Q: The target is a helix-turn-helix DNA binding domain: MTTTHVHVYRESREARNKRIAITAIDLLTRIVAGDISDPAAALARFHQERINEHVYWTQPSTMPYDPDQWLTANEMAEIADVEPGTVQKWNHRGYITSSEAHDGTKLYNVGEVNRLLAKRQRRQD

The starting design is a 66-residue minibinder: QKLTRRQKQELYILFKRVMRYIEDLIEDLKEKLKKNGGGEGEKIYLEEFEKRFERMKKLFNKFFKN

Structure prediction before any mutation:
């Protein structure tokens, strides 16, 4: 068996997400109560902490990767919290460009996806 | 110090996503309790948690309406 599945029991996805939700509620509560001297910095710090642990569901649409980086549809979908088919549809519709890796695998640009997600966020505002 | 309009909108998005997550969590806990026949302590805890959650939602909604 050359492939071994290592089970890491540090923190499950569920436990992590509960911790993040509790942390976010605590931050929200303190901001609403006026108990934080610099709420903008605290919010920015909260978002950076989530980026550092590769958690993106709390963020308005900014992704943490280098805007010059190119990822597969599967990798991009995980970061953008969409289905891989959605990334492919964005490319087909001309919203984002594609490139090819050595082996012909299609790659998509992080900066373009970030800009697309930011536009979608503004329309919801 | 006050948040800018954009930063307040970002805070609102965080609020909505966290509330959706907790609503889904409560529904999952209700389903598990129904299927597994949880004890009286678990039922009381879930009821209190849901009441606290609903009060918290109302507080934050008032803040964001302004």
């Amino acid at each position: 068996m050359t492939t071994t599945h290592v089970h890491v029991y540090r923190e499950s996805r569920e436990a992590r997400n509960k911790r993040i939700a509790i942390t976010a509620i605590d931050l929200l509560t303190r901001i609403v109560a006026g108990d934080i001297s610099d709420p903008a910095a605290a919010l920015a710090r909260f978002h950076q902490e989530r980026i550092n642990e590769h958690v993106y569901w709390t963020q308005p649409s900014t992704m943490p990767y280098d805007p010059d980086q190119w990822l597969t549809a599967n990798e991009m979908a995980e970061i953008a919290d969409v289905e891989p088919g959605t990334v492919q549809k964005w490319n087909h519709r001309g919203y984002i460009t594609s490139s090819e890796a050595h082996d012909g695998t299609k790659l998509y640009n992080v900066g373009e996806v970030n800009r697309l997600l930011a536009k979608r966020q503004r329309r919801q505002d | 110090q006050k948040l800018t309009r954009r930063q307040k909108q970002e805070l609102y998005i965080l609020f909505k996503r966290v509330m959706r997550y907790i609503e889904d969590l409560i529904e999952d806990l209700k389903e598990k309790l129904k299927k597994n026949g949880g004890g009286e302590g678990e039922k009381i805890y879930l009821e209190e948690f849901e009441k606290r959650f609903e009060r918290m939602k109302k507080l934050f909604n008032k803040f964001f309406k302004n």

How does it sit?

A: All structures and outcomes here are computed, with a model judging each interface, and none is measured. On the binder's first helix, Leu11, Leu14, Phe15 and Val18 cover a hydrophobic patch including target Ala24, Ile25, Leu28 and Leu43. Binder Ile13, Arg17 and Tyr21 reach the target loop from Trp57 to Pro60. From the second helix, Met56, Phe60 and Phe63 meet the target between Ile25 and Val32.

Q: Taking that as the baseline, what do the binder replacements Ile13 to Arg and Phe60 to Asn do?

A: They are predicted to diminish binding greatly. Arg13 trades contact with target Pro60 for a hydrogen bond to target Ser61, Asn60 leaves target Leu28, Thr29 and Val32, and the binder shifts. Either loss of nonpolar contact could contribute.

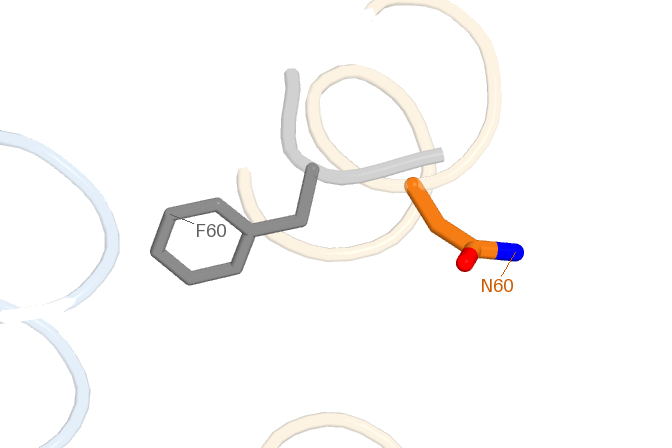
Phe60 to Asn, with no target residue near enough to draw; close-ups show old side chains in gray, new ones in orange and target residues in blue. Dashes in these pictures mark polar contacts in a single prediction; the text counts only contacts that most of the models share.

Q: What about Gln9 to His with Phe60 to Asn?

A: The pair is predicted to be harmless but no improvement, so the baseline stays. Position 9 has no stable contact either way. Asn60 again disengages, while binder Arg52 and Leu59 gain contacts that may compensate. This suggests that Arg13 contributed to the previous setback.

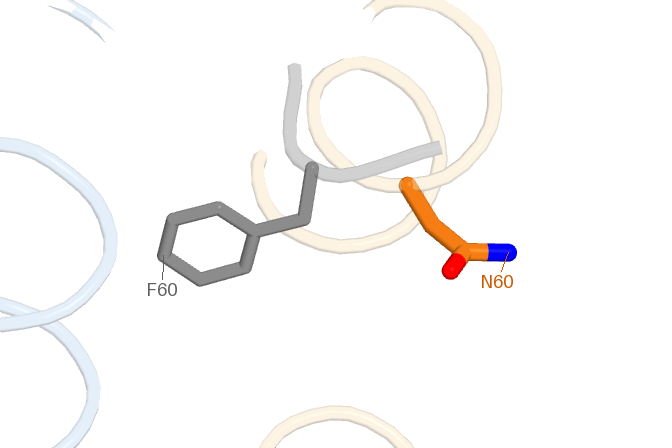
Phe60 to Asn, with no target residue within drawing range.

Q: Val18 to Leu and Phe64 to Ala?

A: The calculation strongly disfavors this variant and cannot place it reliably. Val18 sits against target Ala21 and Ile25, where leucine may be too bulky. Phe64 only grazes target Leu28, but its replacement could also matter.

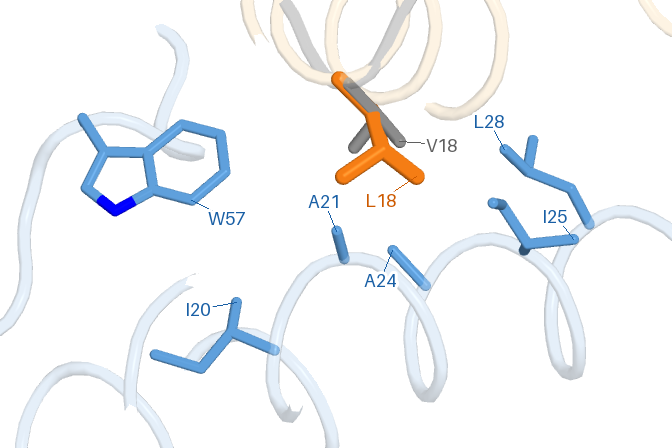
Val18 to Leu, overlaid on the baseline pose near target Ala21, Ala24 and Ile25.

Q: Ile13 to Lys and Leu14 to Gly?

A: The predicted effect is strongly negative. Lys13 loses target Pro60, Gly14 gives up target Ala24, Phe46 and Thr58, and the binder moves. Glycine plausibly both leaves a cavity and destabilizes the helix.

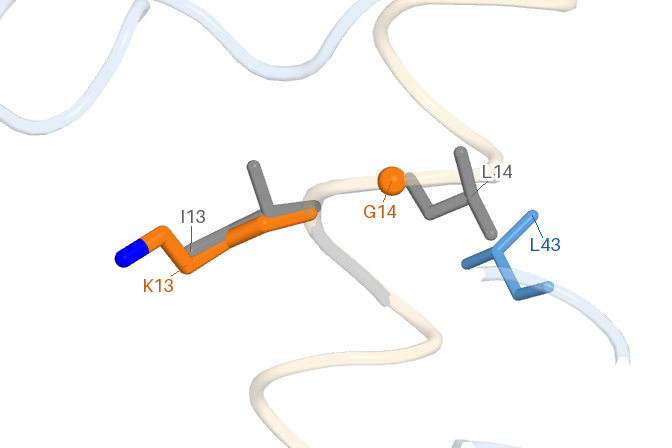
Leu14 to Gly and Ile13 to Lys, with target Leu43.

Q: How do Gln1 to Ser, Arg6 to Glu, Gln9 to Glu and Tyr21 to Gln fare?

A: They underperform badly in silico. Tyr21 lies against target Asn17, Lys18, Ala21 and Trp57 and hydrogen-bonds to the Lys18 backbone, whereas Gln21 keeps only Trp57. The other positions have little contact, making the lost ring the likeliest cause.

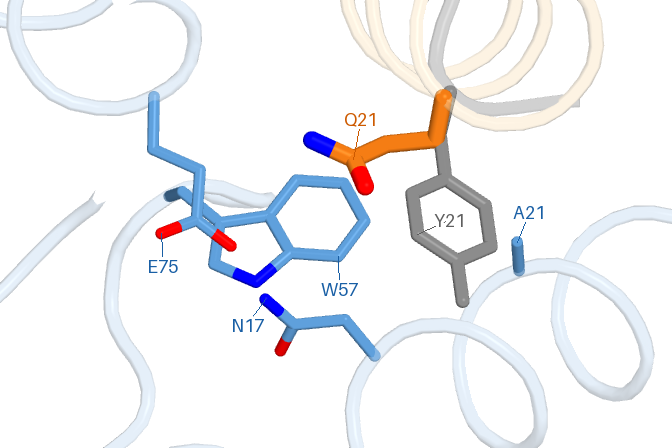
Tyr21 to Gln, near target Asn17, Ala21 and Trp57.

Q: Arg6 to Lys and Tyr21 to Asp?

A: These are predicted to be very harmful. Position 6 has no lasting contact before or after, while Asp21 retains only target Trp57 and the binder repositions. A short, charged side chain seems a poor substitute for a broad ring.

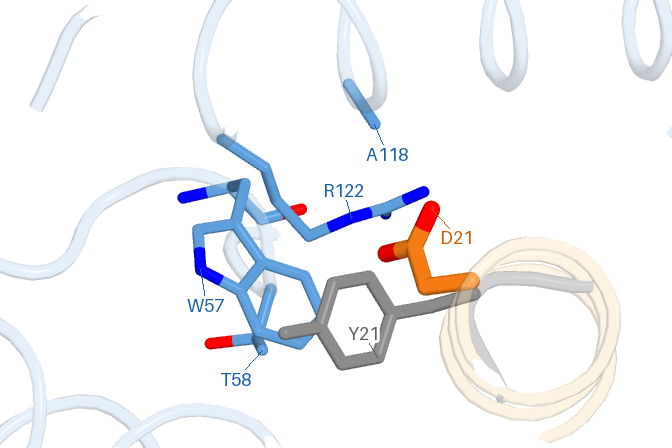
Tyr21 to Asp, near target Trp57 and Thr58.

Q: Gln1 to Trp, Leu14 to Met, Val18 to Thr and Tyr21 to Lys?

A: Binding is predicted to diminish sharply, and no dependable pose emerges. Threonine and lysine bring polar groups to largely nonpolar sites around target Ala21, but the replacements cannot be judged separately.

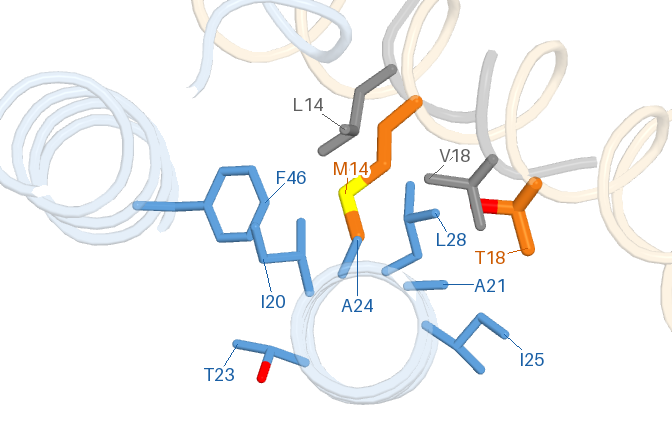
Leu14 to Met and Val18 to Thr, overlaid on the baseline pose near target Ala21, Ala24, Ile25 and Phe46.

Q: Phe60 to Met and Phe63 to Tyr?

A: The predicted effect is neutral, and neither is kept. Met60 loses the ring's contacts, Tyr63 still meets target Val32, and binder Leu59 picks up target Thr29. This edge of the interface appears somewhat adaptable.

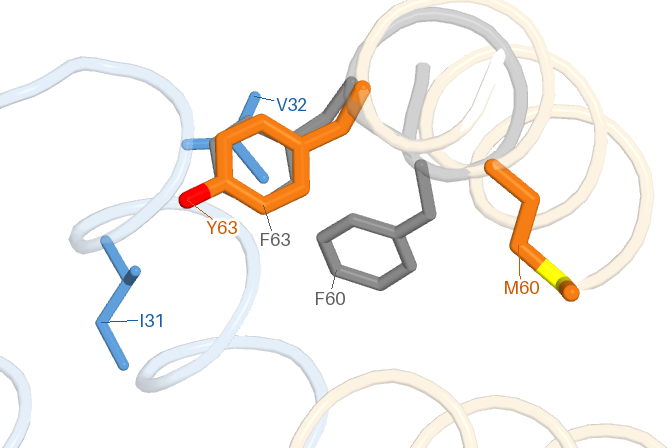
Phe60 to Met and Phe63 to Tyr, with target Ile31 and Val32.

Q: Leu3 to Lys and Gln9 to Arg?

A: The calculation disfavors them. Leu3, ahead of the first helix, rests on target Pro39 and Ala40, which lysine no longer does. Position 9 stays unengaged, so the lost hydrophobic contact probably explains the result.

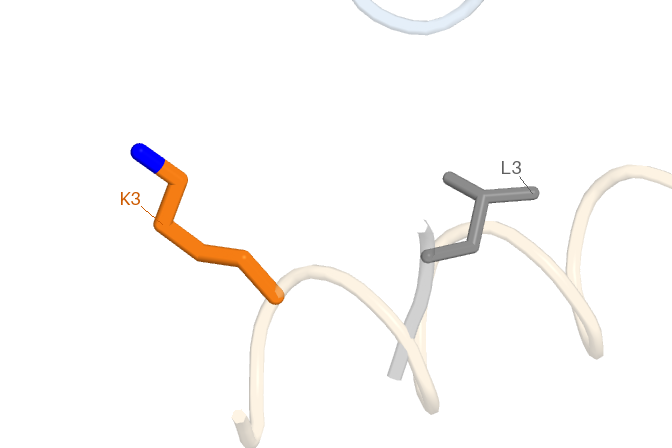
Leu3 to Lys, with no target residue close enough to appear.

Q: Phe53 to Tyr and Met56 to Lys?

A: They are predicted to boost binding, and this variant becomes the baseline. Lys56 preserves methionine's contact with target Ile25 and adds a hydrogen bond to target Thr29, a good use of a long carbon chain with a polar tip. Tyr53 has no consistent contact, though an indirect role is possible. Binder Met19 also gains target Ile25, and Leu59 gains target Val32.

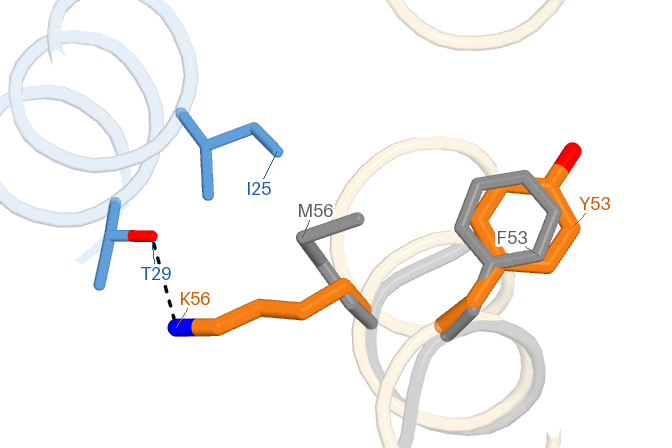
Met56 to Lys and Phe53 to Tyr, with target Ile25 and Thr29.

Q: Lys2 to Asn and Tyr21 to Gln?

A: This variant falls far short of the new baseline in silico. Position 2 stays off the target. Gln21 hydrogen-bonds to target Asp81 but loses target Lys18 and Ala21 as the binder shifts. The new bond apparently cannot make up for the ring.

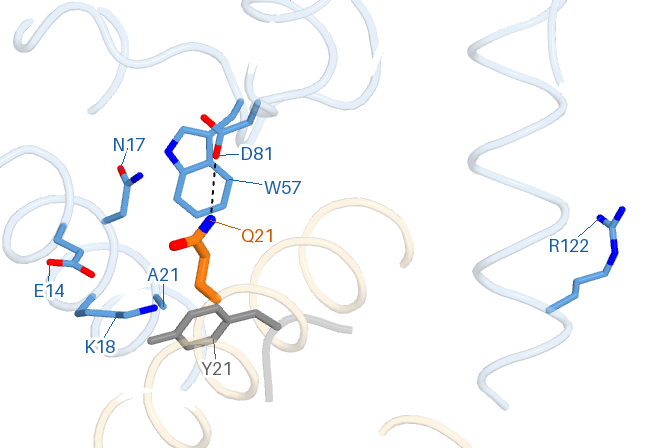
Tyr21 to Gln, among target Asn17, Lys18, Ala21, Trp57 and Asp81.

Q: Gln9 to Glu, Glu10 to Leu, Arg17 to Lys and Val18 to Ala?

A: Together they are predicted to be helpful, and all are carried into the baseline. Lys17 lies along target Trp57, Thr58 and Gln59, keeping the hydrogen bond to the Gln59 backbone but not arginine's to Trp57. Ala18 retains only target Ile25, Leu10 merely brushes target Leu43 and Pro60, and Glu9 makes no firm contact. Binder Tyr53 now reaches target Ile25. Alanine may let the helix settle better, but no replacement can be credited alone.

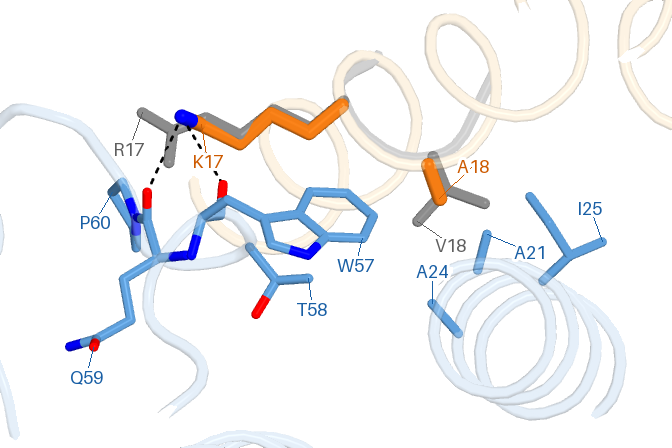
Arg17 to Lys and Val18 to Ala, with target Ile25, Trp57, Thr58 and Gln59.

Q: Gln7 to Leu, Leu11 to Phe, Lys17 to Gly and Tyr21 to Asn?

A: The calculation disfavors these heavily and finds no trustworthy arrangement. In the baseline, Gln7 hydrogen-bonds to target Asp81, which leucine's side chain cannot do. Phe11 may crowd target Leu28, Ile31 and Leu43, while Gly17 and Asn21 remove much of the surface facing target Trp57.

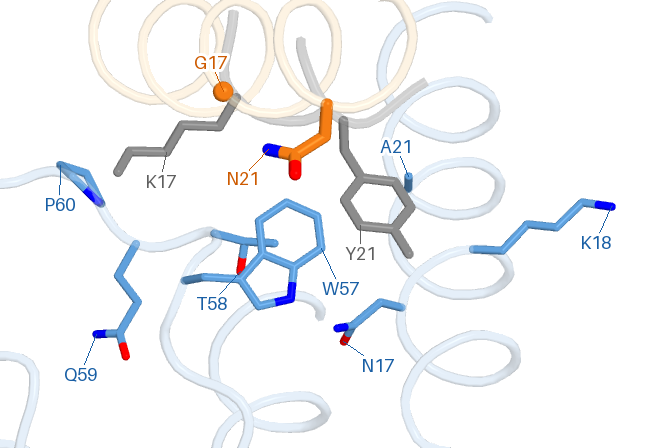
Tyr21 to Asn and Lys17 to Gly, overlaid on the baseline pose near target Asn17, Trp57 and Gln59.

Q: Lys17 to Met, Ala18 to Ser, Tyr53 to Trp and Phe60 to Ala?

A: A large negative effect is predicted. Met17 keeps only target Trp57 and cannot supply lysine's hydrogen bond, while Ala60 hardly reaches target Leu28. Ser18 and Trp53 still meet target Ile25, but the binder shifts and Lys56 loses its bond to target Thr29. Several losses probably add up.

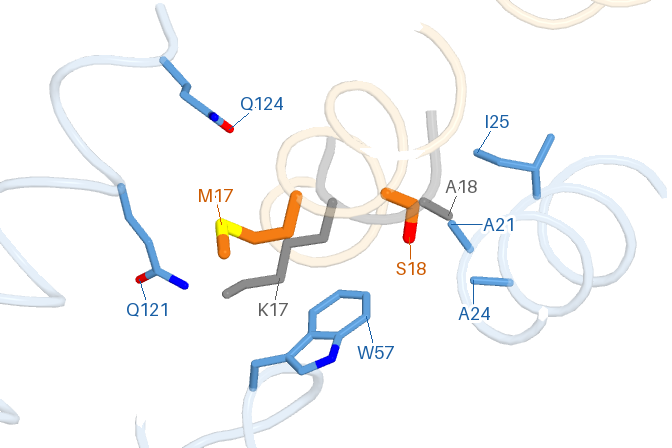
Lys17 to Met and Ala18 to Ser, with target Ala21, Ile25 and Trp57.

Q: Tyr21 to Gln and Lys32 to Arg?

A: The variant underperforms in silico. Gln21 touches target Ala21 and Trp57 but loses target Asn17, Lys18 and the hydrogen bond that Tyr21 now makes to the target Glu14 backbone. Position 32 is outside the interface, which again points to the tyrosine.

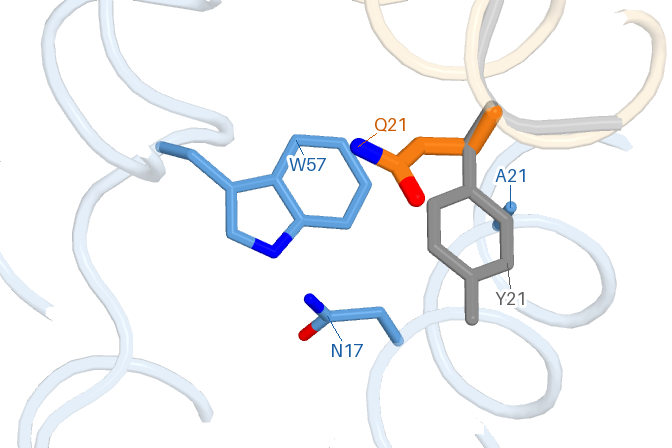
Tyr21 to Gln, beside target Asn17, Ala21 and Trp57.

Q: Ile13 to Val and Phe60 to Gln?

A: They are predicted to be very harmful, leaving the pose uncertain. Valine has less reach toward target Pro60, and glutamine replaces a ring that now spans target Ile25, Leu28, Thr29 and Val32. Since earlier variants tolerated losing Phe60, either position 13 is sensitive or this baseline relies more on that ring.

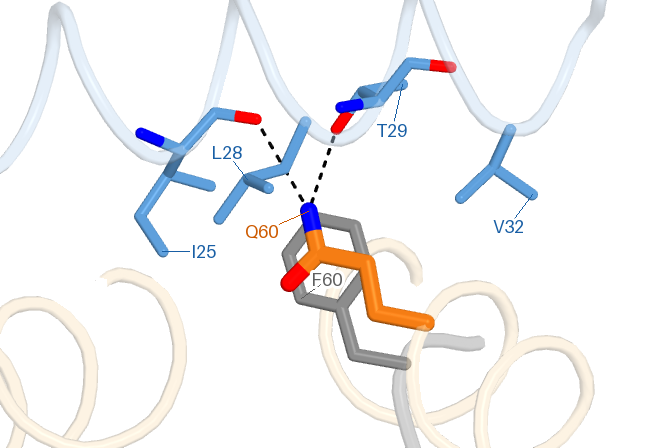
Phe60 to Gln, with target Ile25, Leu28, Thr29 and Val32.

Q: Arg6 to Gln, Leu11 to Val, Ile13 to Thr and Lys17 to His?

A: The prediction is for greatly diminished binding. Gln6 lacks the hydrogen bond that Arg6 makes to the target Glu78 backbone in this baseline. Val11 loses target Ile31 and Leu43, and His17 loses target Gln59, though Thr13 still meets target Pro60. The shorter side chains seem unable to span the same gaps.

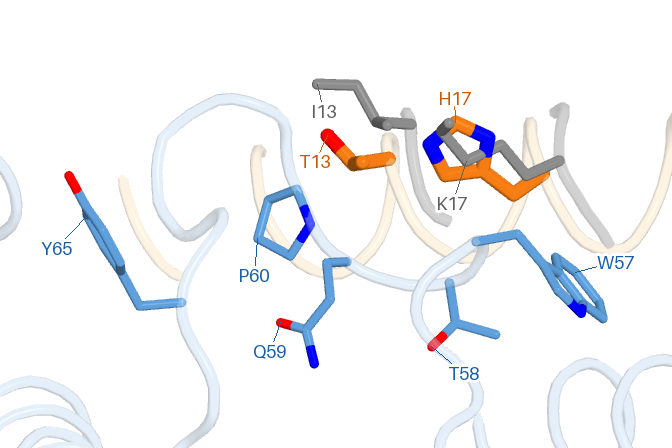
Lys17 to His and Ile13 to Thr, along target Trp57 to Pro60.

Q: Leu10 to Arg, Phe15 to Leu, Leu59 to Ile and Phe63 to Ile?

A: This set is strongly disfavored by the calculation, with no reliable placement. It alters the hydrophobic cover of target Leu28 and Val32 and puts a charge near target Leu43, but the contacts cannot identify the cause.

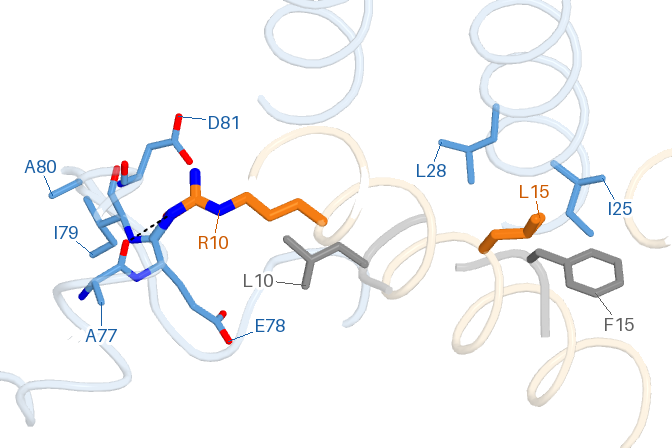
Leu10 to Arg and Phe15 to Leu, with target residues including Leu28, Glu78 and Asp81.

Q: Which design comes out best?

A: The one carrying Glu9, Leu10, Lys17, Ala18, Tyr53 and Lys56, which has a confidently modelled interface and far outperforms the start in silico.

Its sequence is: QKLTRRQKELLYILFKKAMRYIEDLIEDLKEKLKKNGGGEGEKIYLEEFEKRYERKKKLFNKFFKN

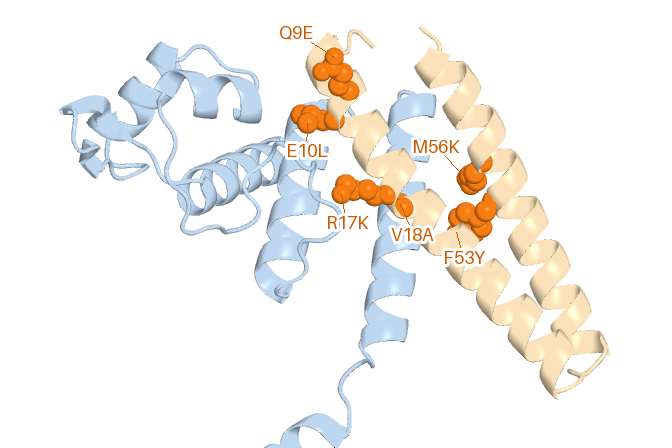
The final complex, with the target pale blue, the binder pale orange and side chains that differ from the start as orange spheres.

Q: What does this target want from a binder?

A: The predictions favor hydrophobic side chains at binder positions 11, 14 and 15 over the patch around target Leu28, with Leu3 at target Pro39 and Ile13 at target Pro60. They favor tyrosine at binder position 21, between target Asn17 and Trp57, and a small residue at 18. Lysines at binder positions 17 and 56 combine nonpolar contact with hydrogen bonds to target Gln59 and Thr29, while binder Arg6 and Gln7 bond to target Glu78 and Asp81. Binder Phe60 and Phe63 cover target Val32, with some room for variation.

The predictions argue against losing the Tyr21 ring, putting charges at binder positions 3 or 13, shrinking 11, 14 or 17, and enlarging 18. Because the replacements all come in groups, these preferences remain inferences, best supported for Tyr21.